Scientist: The target is a Bet v I/Major latex protein domain-containing protein from Cucurbitaceae.

Its sequence is: MAQIAKISEQLQLKSSAHKFYDFFTNKMDSLIQMFPHIFTSYKILEGNGFAHASVIHIKYNIGGPAEMKERLAFDDANKSIAFEVFEGDLLRDFEVFKMKMQVNNEKGSNGSLVNWSIEFVKANEDVAAPHQYLTIAAQTSKTLDDYLCNN

The starting minibinder is: SPKSAEEHREEFEELQESLSELKEEIESGDTSPEDLFDEAAELQDEISDFREDLERDASGDPESRRISRELRQLVFNFILAAIPIFFLLLAAQ

Predicted starting complex, target first:
Amino acid sequence: MAQIAKISEQLQLKSSAHKFYDFFTNKMDSLIQMFPHIFTSYKILEGNGFAHASVIHIKYNIGGPAEMKERLAFDDANKSIAFEVFEGDLLRDFEVFKMKMQVNNEKGSNGSLVNWSIEFVKANEDVAAPHQYLTIAAQTSKTLDDYLCNN
Amino acid sequence: SPKSAEEHREEFEELQESLSELKEEIESGDTSPEDLFDEAAELQDEISDFREDLERDASGDPESRRISRELRQLVFNFILAAIPIFFLLLAAQ
Repeated sequence: MAQIAKISEQLQLKSSAHKFYDFFTNKMDSLIQMFPHIFTSYKILEGNGFAHASVIHIKYNIGGPAEMKERLAFDDANKSIAFEVFEGDLLRDFEVFKMKMQVNNEKGSNGSLVNWSIEFVKANEDVAAPHQYLTIAAQTSKTLDDYLCNN
Repeated sequence: SPKSAEEHREEFEELQESLSELKEEIESGDTSPEDLFDEAAELQDEISDFREDLERDASGDPESRRISRELRQLVFNFILAAIPIFFLLLAAQ
């Protein structure tokens, strides 16, 4: 029986949890479509866009062409999103790859704390744990937070 | 004809310098978001072309394997650099 491993990273945001979470629910479809040079194909295979219970297929070109299919699970009450990758180039390295974002208001401030985690099973022993994807998620979160504070 | 590992090393170093220059432009703030995006797109194409060349010419020698590992790190660093360009373009909408 394969064992699922988990890694996580947290960072503090200046934005409220509500404002940060709403970007994903309200703006992500538009964002993907604004950058067709990077996101060369974006298709909704099931569901209503970038939303709960949707299945999406993304082709992208960052350092070479790649693609993935993923299932989305949104929990609006808890402000969490899960991204389960079930097909694509990432699965050459990982038999299981599921990313989750959880954002909560920070007690005693106007800001929030976002947690990114990845549950994974390596395809073989030589594969490194996927820390680089958490670094990307954290940098994206920091940059989004700056954008939200200035717009 | 296939390029040597030495020729691939030289081209890889040019990609590293191009990425360093892009990062400096982003930090300076003197270049428009649209021009930064165009420069990033050009670098992306160069990285993709280099990856294809390296894979096609690979002989399994130790230097080619080292370059391949370093290329994976370069791609990661390129992704990190591209994130701020992304949001600068969004803010310009």

Every structure here is predicted, and every verdict on binding is computed from those structures rather than measured.

The first trial makes the binder swaps A41->E, S48->K and I83->F. How does it bind compared with the starting design, our reference?

Colleague: It is predicted to bind far more weakly, with no reliable placement on the target. In the reference, A41 and S48 on binder helix 2 lie by target H37 and G63/G64 respectively, while I83 on helix 3 rests against target Q139, T140 and T143. All the replacements are larger, so crowding is plausible, but no single swap can be blamed.

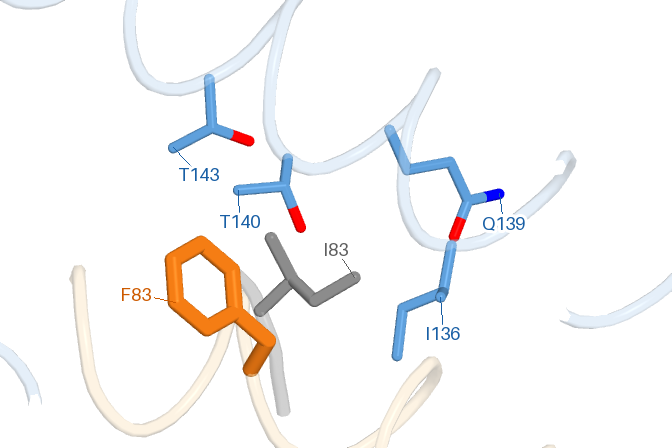
Binder swap I83->F beside target I136, Q139, T140 and T143, with the old side chain gray, the new one orange and target residues blue. In every panel, a dashed line is a polar contact in that particular model; the description keeps to bonds found in a majority of the models.

Scientist: Which way do F37->I, F76->E and L90->V shift affinity?

Colleague: Sharply downward, by the prediction. In the reference, binder F37 meets target F35 and H37, binder F76 meets target Q132, T135 and I136, and binder L90 sits among target F23, L31, M34 and Y147. The variant has no dependable pose. Shrinking hydrophobic side chains and putting a charge beside target I136 could each contribute.

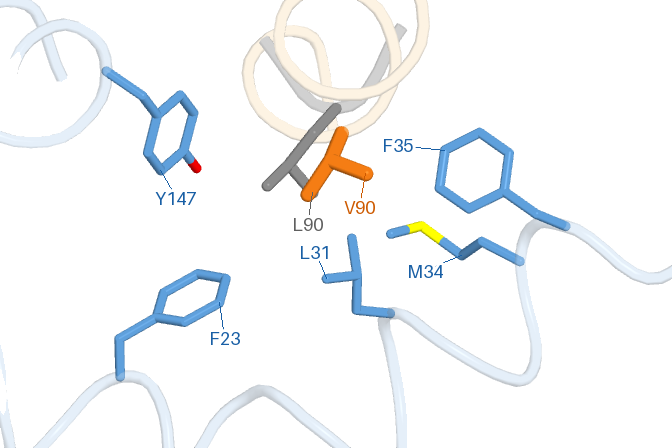
Binder swap L90->V, overlaid on the reference pose, near target F23, L31, M34 and Y147.

Scientist: Is F76->S alone an improvement?

Colleague: No, it's predicted to be a large step backward. The phenyl ring on binder helix 3 covers Q132, T135 and I136 on a target helix, and with serine no convincing complex emerges. A small polar side chain probably cannot bury that surface.

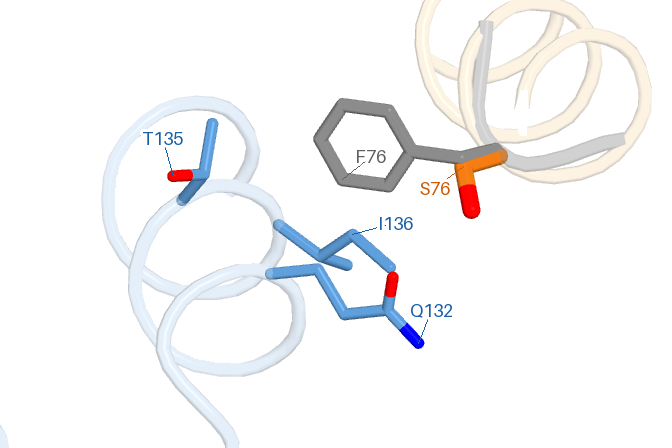
Binder swap F76->S, overlaid on the reference pose, beside target Q132, T135 and I136.

Scientist: Do F37->L, P84->V and F87->P make a stronger binder or a weaker one?

Colleague: A much weaker one in the model, with no settled binding mode. In the reference, binder F37 lies against target F35 and H37, binder P84 grazes target T143, and binder F87 fits against target T140, T143, L144 and Y147. Proline at 87 removes an aromatic ring and a backbone hydrogen bond donor within helix 3, making it a suspect, though this trial doesn't isolate it.

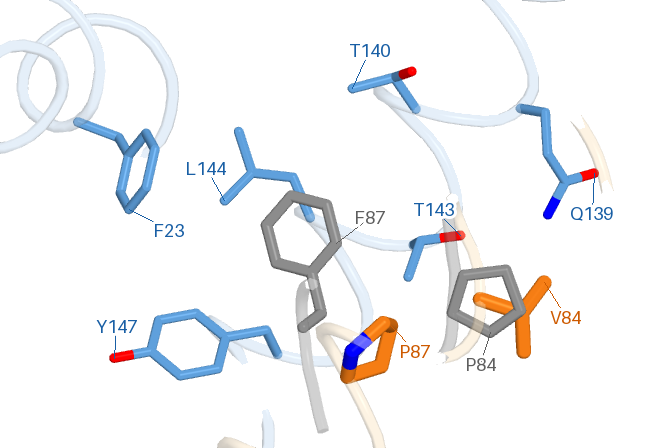
Binder swaps F87->P and P84->V, overlaid on the reference pose, near target T140, T143, L144 and Y147.

Scientist: Does F37->H make it bind better?

Colleague: Yes, predicted binding goes up, and this becomes the reference. On binder helix 2, phenylalanine contacts target loop residues F35 and H37, whereas histidine keeps only F35. A smaller, more polar ring may suit this spot, but the contacts alone don't explain the gain.

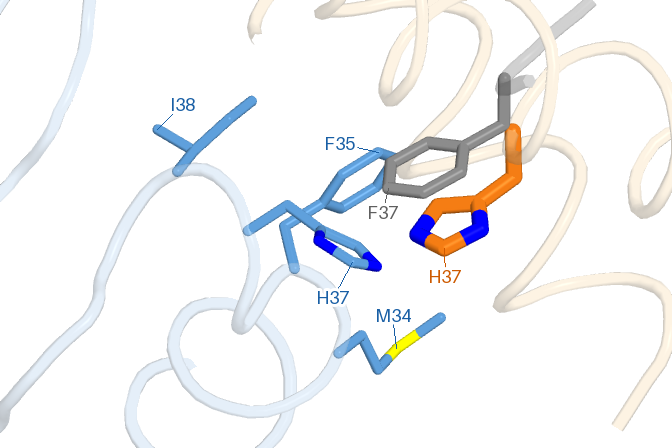
Binder swap F37->H beside target M34, F35, H37 and I38.

Scientist: Is F76->W harmful or helpful to the complex?

Colleague: Harmful, the prediction says. Binder F76 now touches target Q132 and I136; tryptophan keeps both and adds Y133. The larger ring may fit less comfortably despite reaching more of the target.

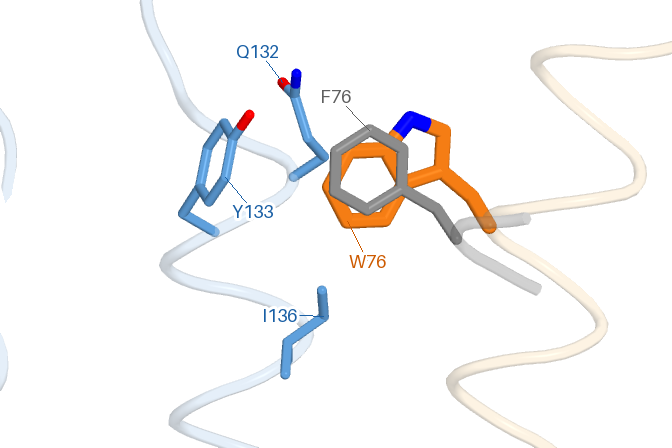
Binder swap F76->W beside target Q132, Y133 and I136.

Scientist: How does the E52->K variant compare with the reference?

Colleague: It is expected to bind about as well, so the reference stays. Neither side chain at this helix 2 position makes lasting contact with the target, which probably explains why reversing the charge matters so little.

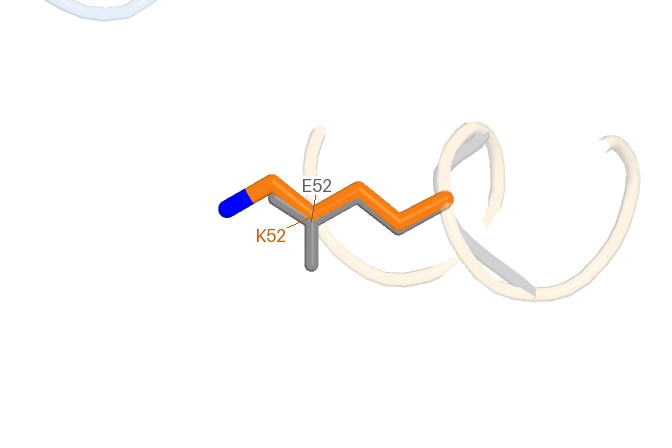
Binder swap E52->K, with the old binder overlaid on the new pose and no target residue close enough to draw.

Scientist: Where does affinity go with H8->F, S48->N and P84->I?

Colleague: Predicted affinity drops steeply. Binder position 8, on helix 1, has no steady target contact either way. Binder S48 only brushes target N61, G63 and G64, while asparagine hydrogen bonds to their backbones and to the N61 side chain. However, binder position 84 loses its light touch on target T143, and binder I83 leaves target Q139. Replacing proline might reshape helix 3, but the cause is unresolved. New hydrogen bonds don't guarantee a better design.

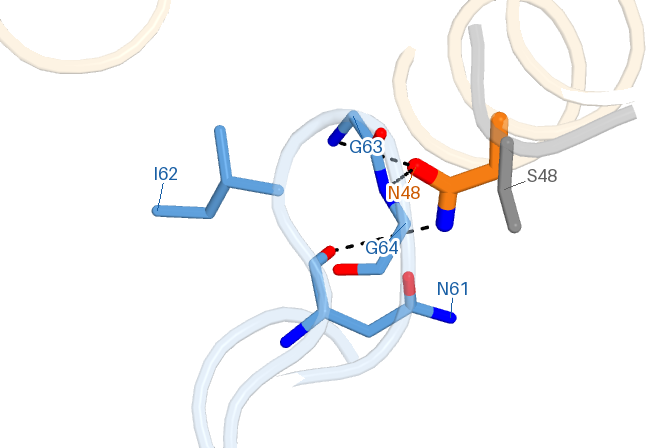
Binder swap S48->N beside target N61, I62, G63 and G64.

Scientist: Are R72->Q, V75->A and I79->V together an improvement?

Colleague: Yes, a predicted improvement, and these helix 3 swaps all join the reference. Position 72 makes no regular target contact before or after. Though smaller, binder A75 still meets target I62, and binder V79 still meets target I62 and I136. Elsewhere, binder H37 gains a hydrogen bond to the target M34 backbone, and binder F76 and F78 reach target I62 and I38 respectively, while binder L89 loses target F35. Trimming may let the helix settle closer, although the credit belongs to the set.

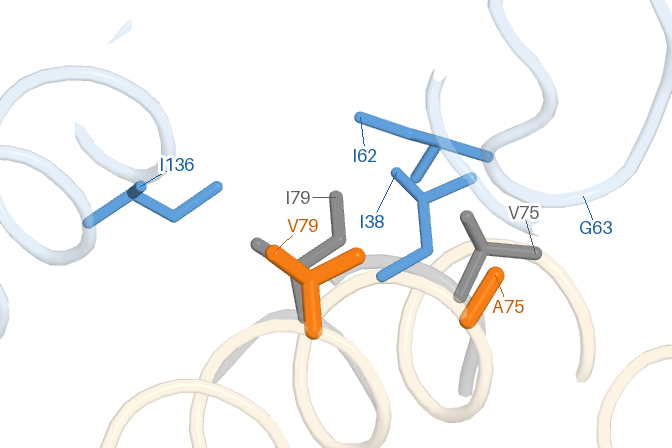
Binder swaps I79->V and V75->A near target I38, I62, G63 and I136.

Scientist: With R51->P, L80->V and F87->Y, is the binder stronger or weaker?

Colleague: Far weaker as modelled, and its pose shifts. Proline in binder helix 2 loses the arginine's hydrogen bond to the target G63 backbone. Binder V80 only skims target T135, I136 and Q139, where leucine packs. Binder Y87 keeps target T143 and Y147 but loses F23 and L144, perhaps because its hydroxyl suits those greasy neighbours poorly. Binder H37 also parts from target M34 and F35. Any of the swaps could contribute.

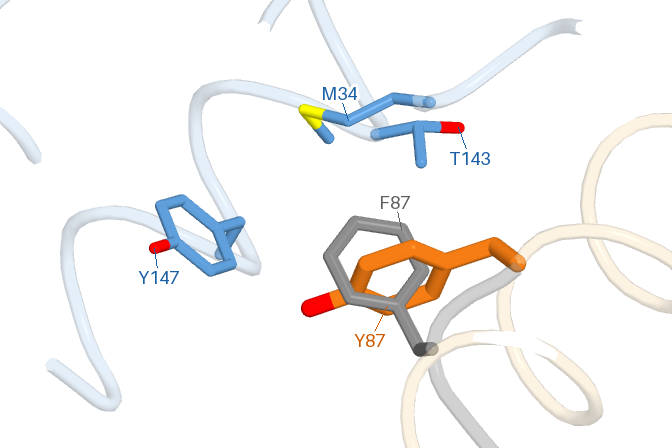
Binder swap F87->Y, with the old binder overlaid on the new pose, near target M34, T143 and Y147.

Scientist: Do H37->D, P62->E and Q72->R improve binding?

Colleague: No, computed binding stays about the same, and the reference is kept. Binder D37 hydrogen bonds with target H37, replacing the old contacts with target M34 and F35. Binder position 62 stays out of the interface, and binder R72 now grazes target Q132 and Y133. Some packing disappears, including binder F87 against target F23, so gains and losses may cancel.

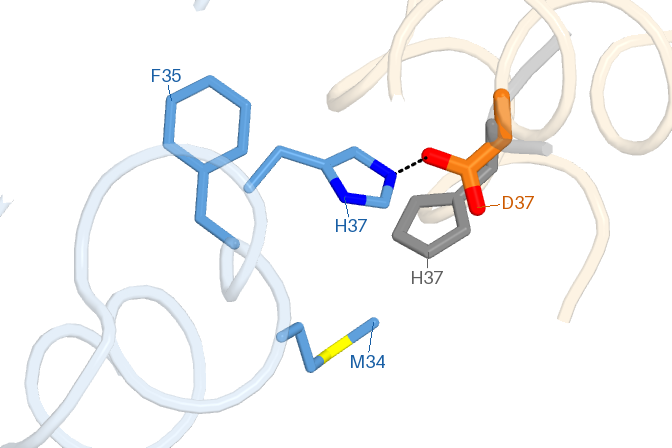
Binder swap H37->D beside target M34, F35 and H37.

Scientist: Are L80->P, I85->L and A91->I helpful or harmful?

Colleague: Very harmful in the prediction, which finds no trustworthy bound arrangement. In the reference, binder L80 lies on target T135, I136 and Q139, binder I85 brushes target F35, and binder A91 meets target Y147. Proline could distort helix 3 and isoleucine could crowd target Y147, but the effects can't be separated.

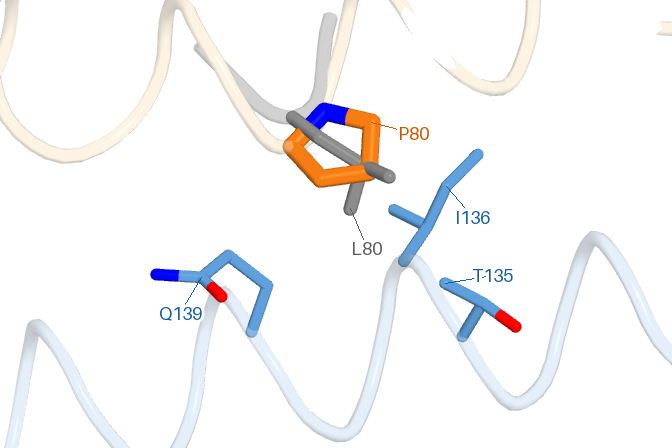
Binder swap L80->P beside target T135, I136 and Q139.

Scientist: How does F76->Q bind compared with the reference?

Colleague: Much more weakly, the model suggests. Binder F76 now spans target I62, Q132, Y133 and I136, while glutamine retains only Q132. Together with the serine and tryptophan trials, this points to a site that prefers a hydrophobic ring of phenylalanine's size.

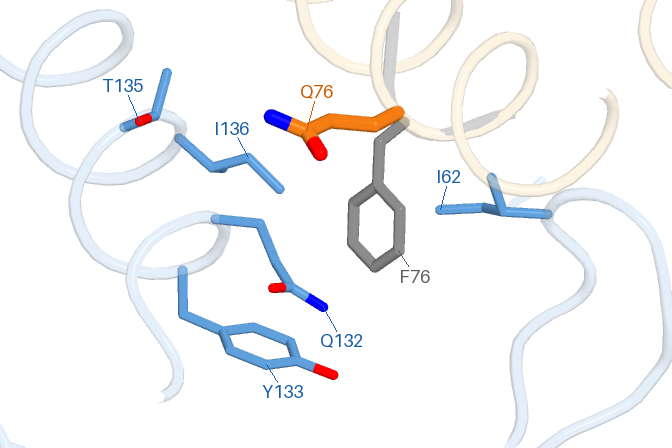
Binder swap F76->Q among target I62, Q132, Y133 and I136.

Scientist: Which direction does F87->L move affinity?

Colleague: Down; a large drop is predicted. Binder F87 nestles against target F23, T143, L144 and Y147, and the leucine variant can't be placed with any certainty. Hydrophobicity alone seems insufficient here, so the ring's reach and flat face probably matter.

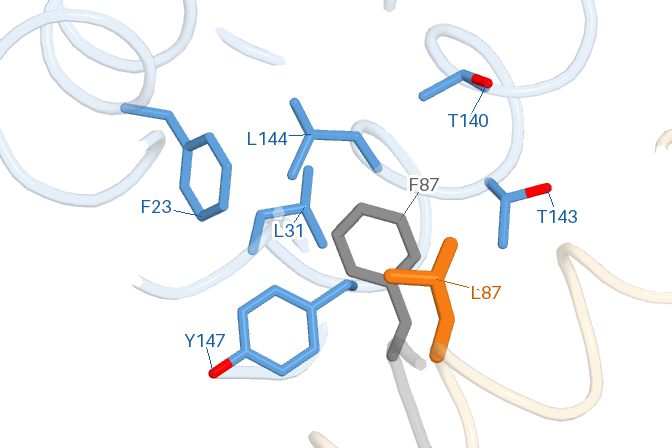
Binder swap F87->L among target F23, T143, L144 and Y147.

Scientist: Is L90->F an improvement?

Colleague: No, it's predicted to be on par, so leucine stays. Near the end of helix 3, binder L90 contacts target F23 and Y147. Phenylalanine adds target K27, L31 and M34, while binder Q93 replaces L89 against target M34. There appears to be room for a ring, with no net reward.

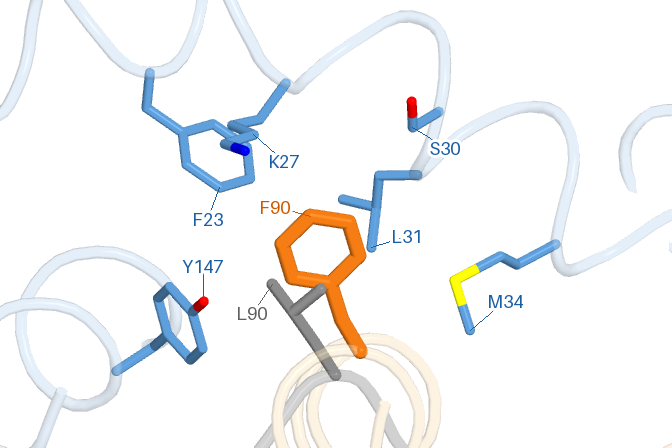
Binder swap L90->F among target F23, K27, L31, M34 and Y147.

Scientist: Does L90->A give a stronger binder or a weaker one?

Colleague: A far weaker one is predicted. Alanine keeps the contact with target Y147 but no longer reaches target F23. Since leucine and phenylalanine fare alike, this position probably needs enough nonpolar bulk to fill the space between those rings.

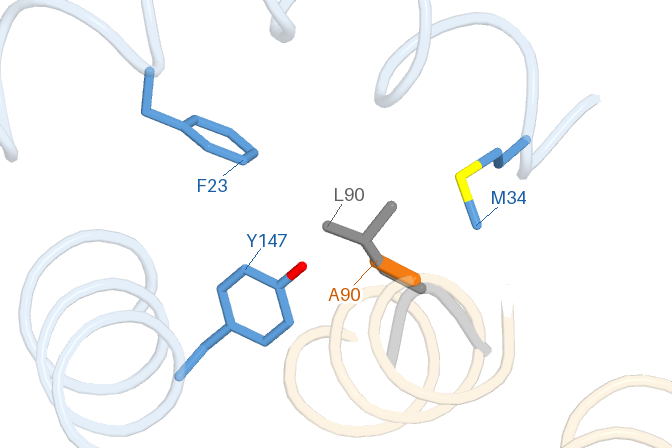
Binder swap L90->A beside target F23, M34 and Y147.

Scientist: Do Q44->F, S48->D and P84->S make it bind better?

Colleague: Yes, predicted binding rises, and all three swaps are carried forward. Binder Q44 touches target H37 and hydrogen bonds to the backbones of target H37 and N61; phenylalanine instead packs across target H37, I38 and N61. Binder D48 keeps serine's hydrogen bond to target N61, and binder S84 grazes target T143 as proline does. Binder Q72 takes over from R51 in bonding to the target G63 backbone, binder F86 gains target F23, and binder A41 loses target H37. The new aromatic packing may help, but no swap is tested alone.

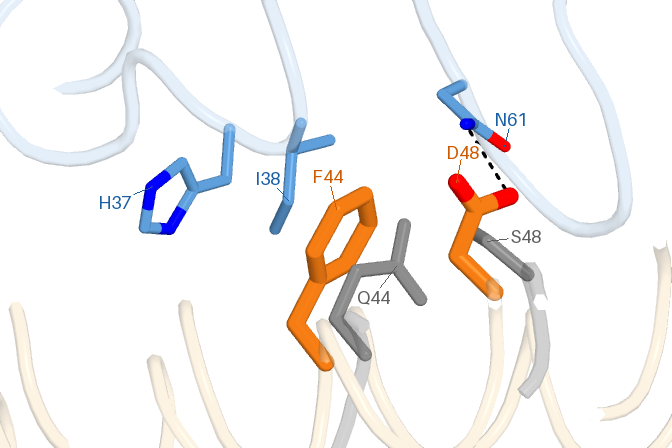
Binder swaps Q44->F and S48->D beside target H37, I38 and N61.

Scientist: Which design is best overall?

Colleague: That last one, which is predicted to bind far better than the start. It carries F37->H, Q44->F, S48->D, R72->Q, V75->A, I79->V and P84->S.

Its sequence is: SPKSAEEHREEFEELQESLSELKEEIESGDTSPEDLHDEAAELFDEIDDFREDLERDASGDPESRRISRELQQLAFNFVLAAISIFFLLLAAQ

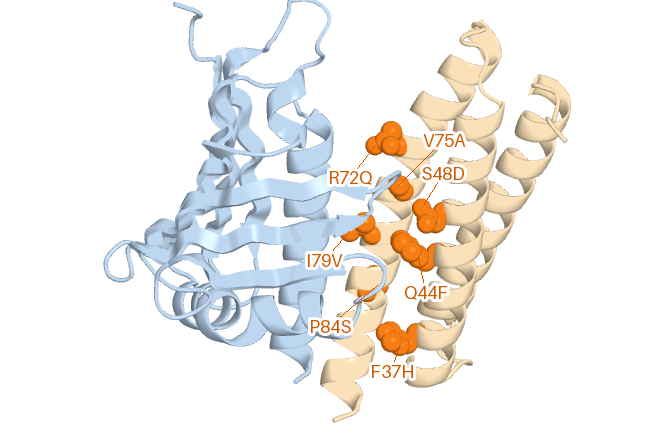
The whole final complex, with the target pale blue, the binder pale orange and side chains that differ from the start as orange spheres.

Scientist: So what does this target want from a binder?

Colleague: The predictions favor a hydrophobic face on helix 3 with well-matched side chain sizes. The clearest evidence is for phenylalanine at binder 76, between target I62 and the helix bearing I136; phenylalanine at 87, against target F23, L144 and Y147; and leucine or phenylalanine at 90, reaching target F23. Binder L80, I83 and F86 extend that face, though none is tested alone.

Against the target's loops, they favor histidine over phenylalanine at binder 37. Small A75 and V79 with polar Q72 are favored as a group, as is aromatic F44 with D48 and S84. They argue against polar or oversized side chains at 76, leucine at 87 and alanine at 90. New prolines within the contacting helices also look risky, although each comes with other swaps.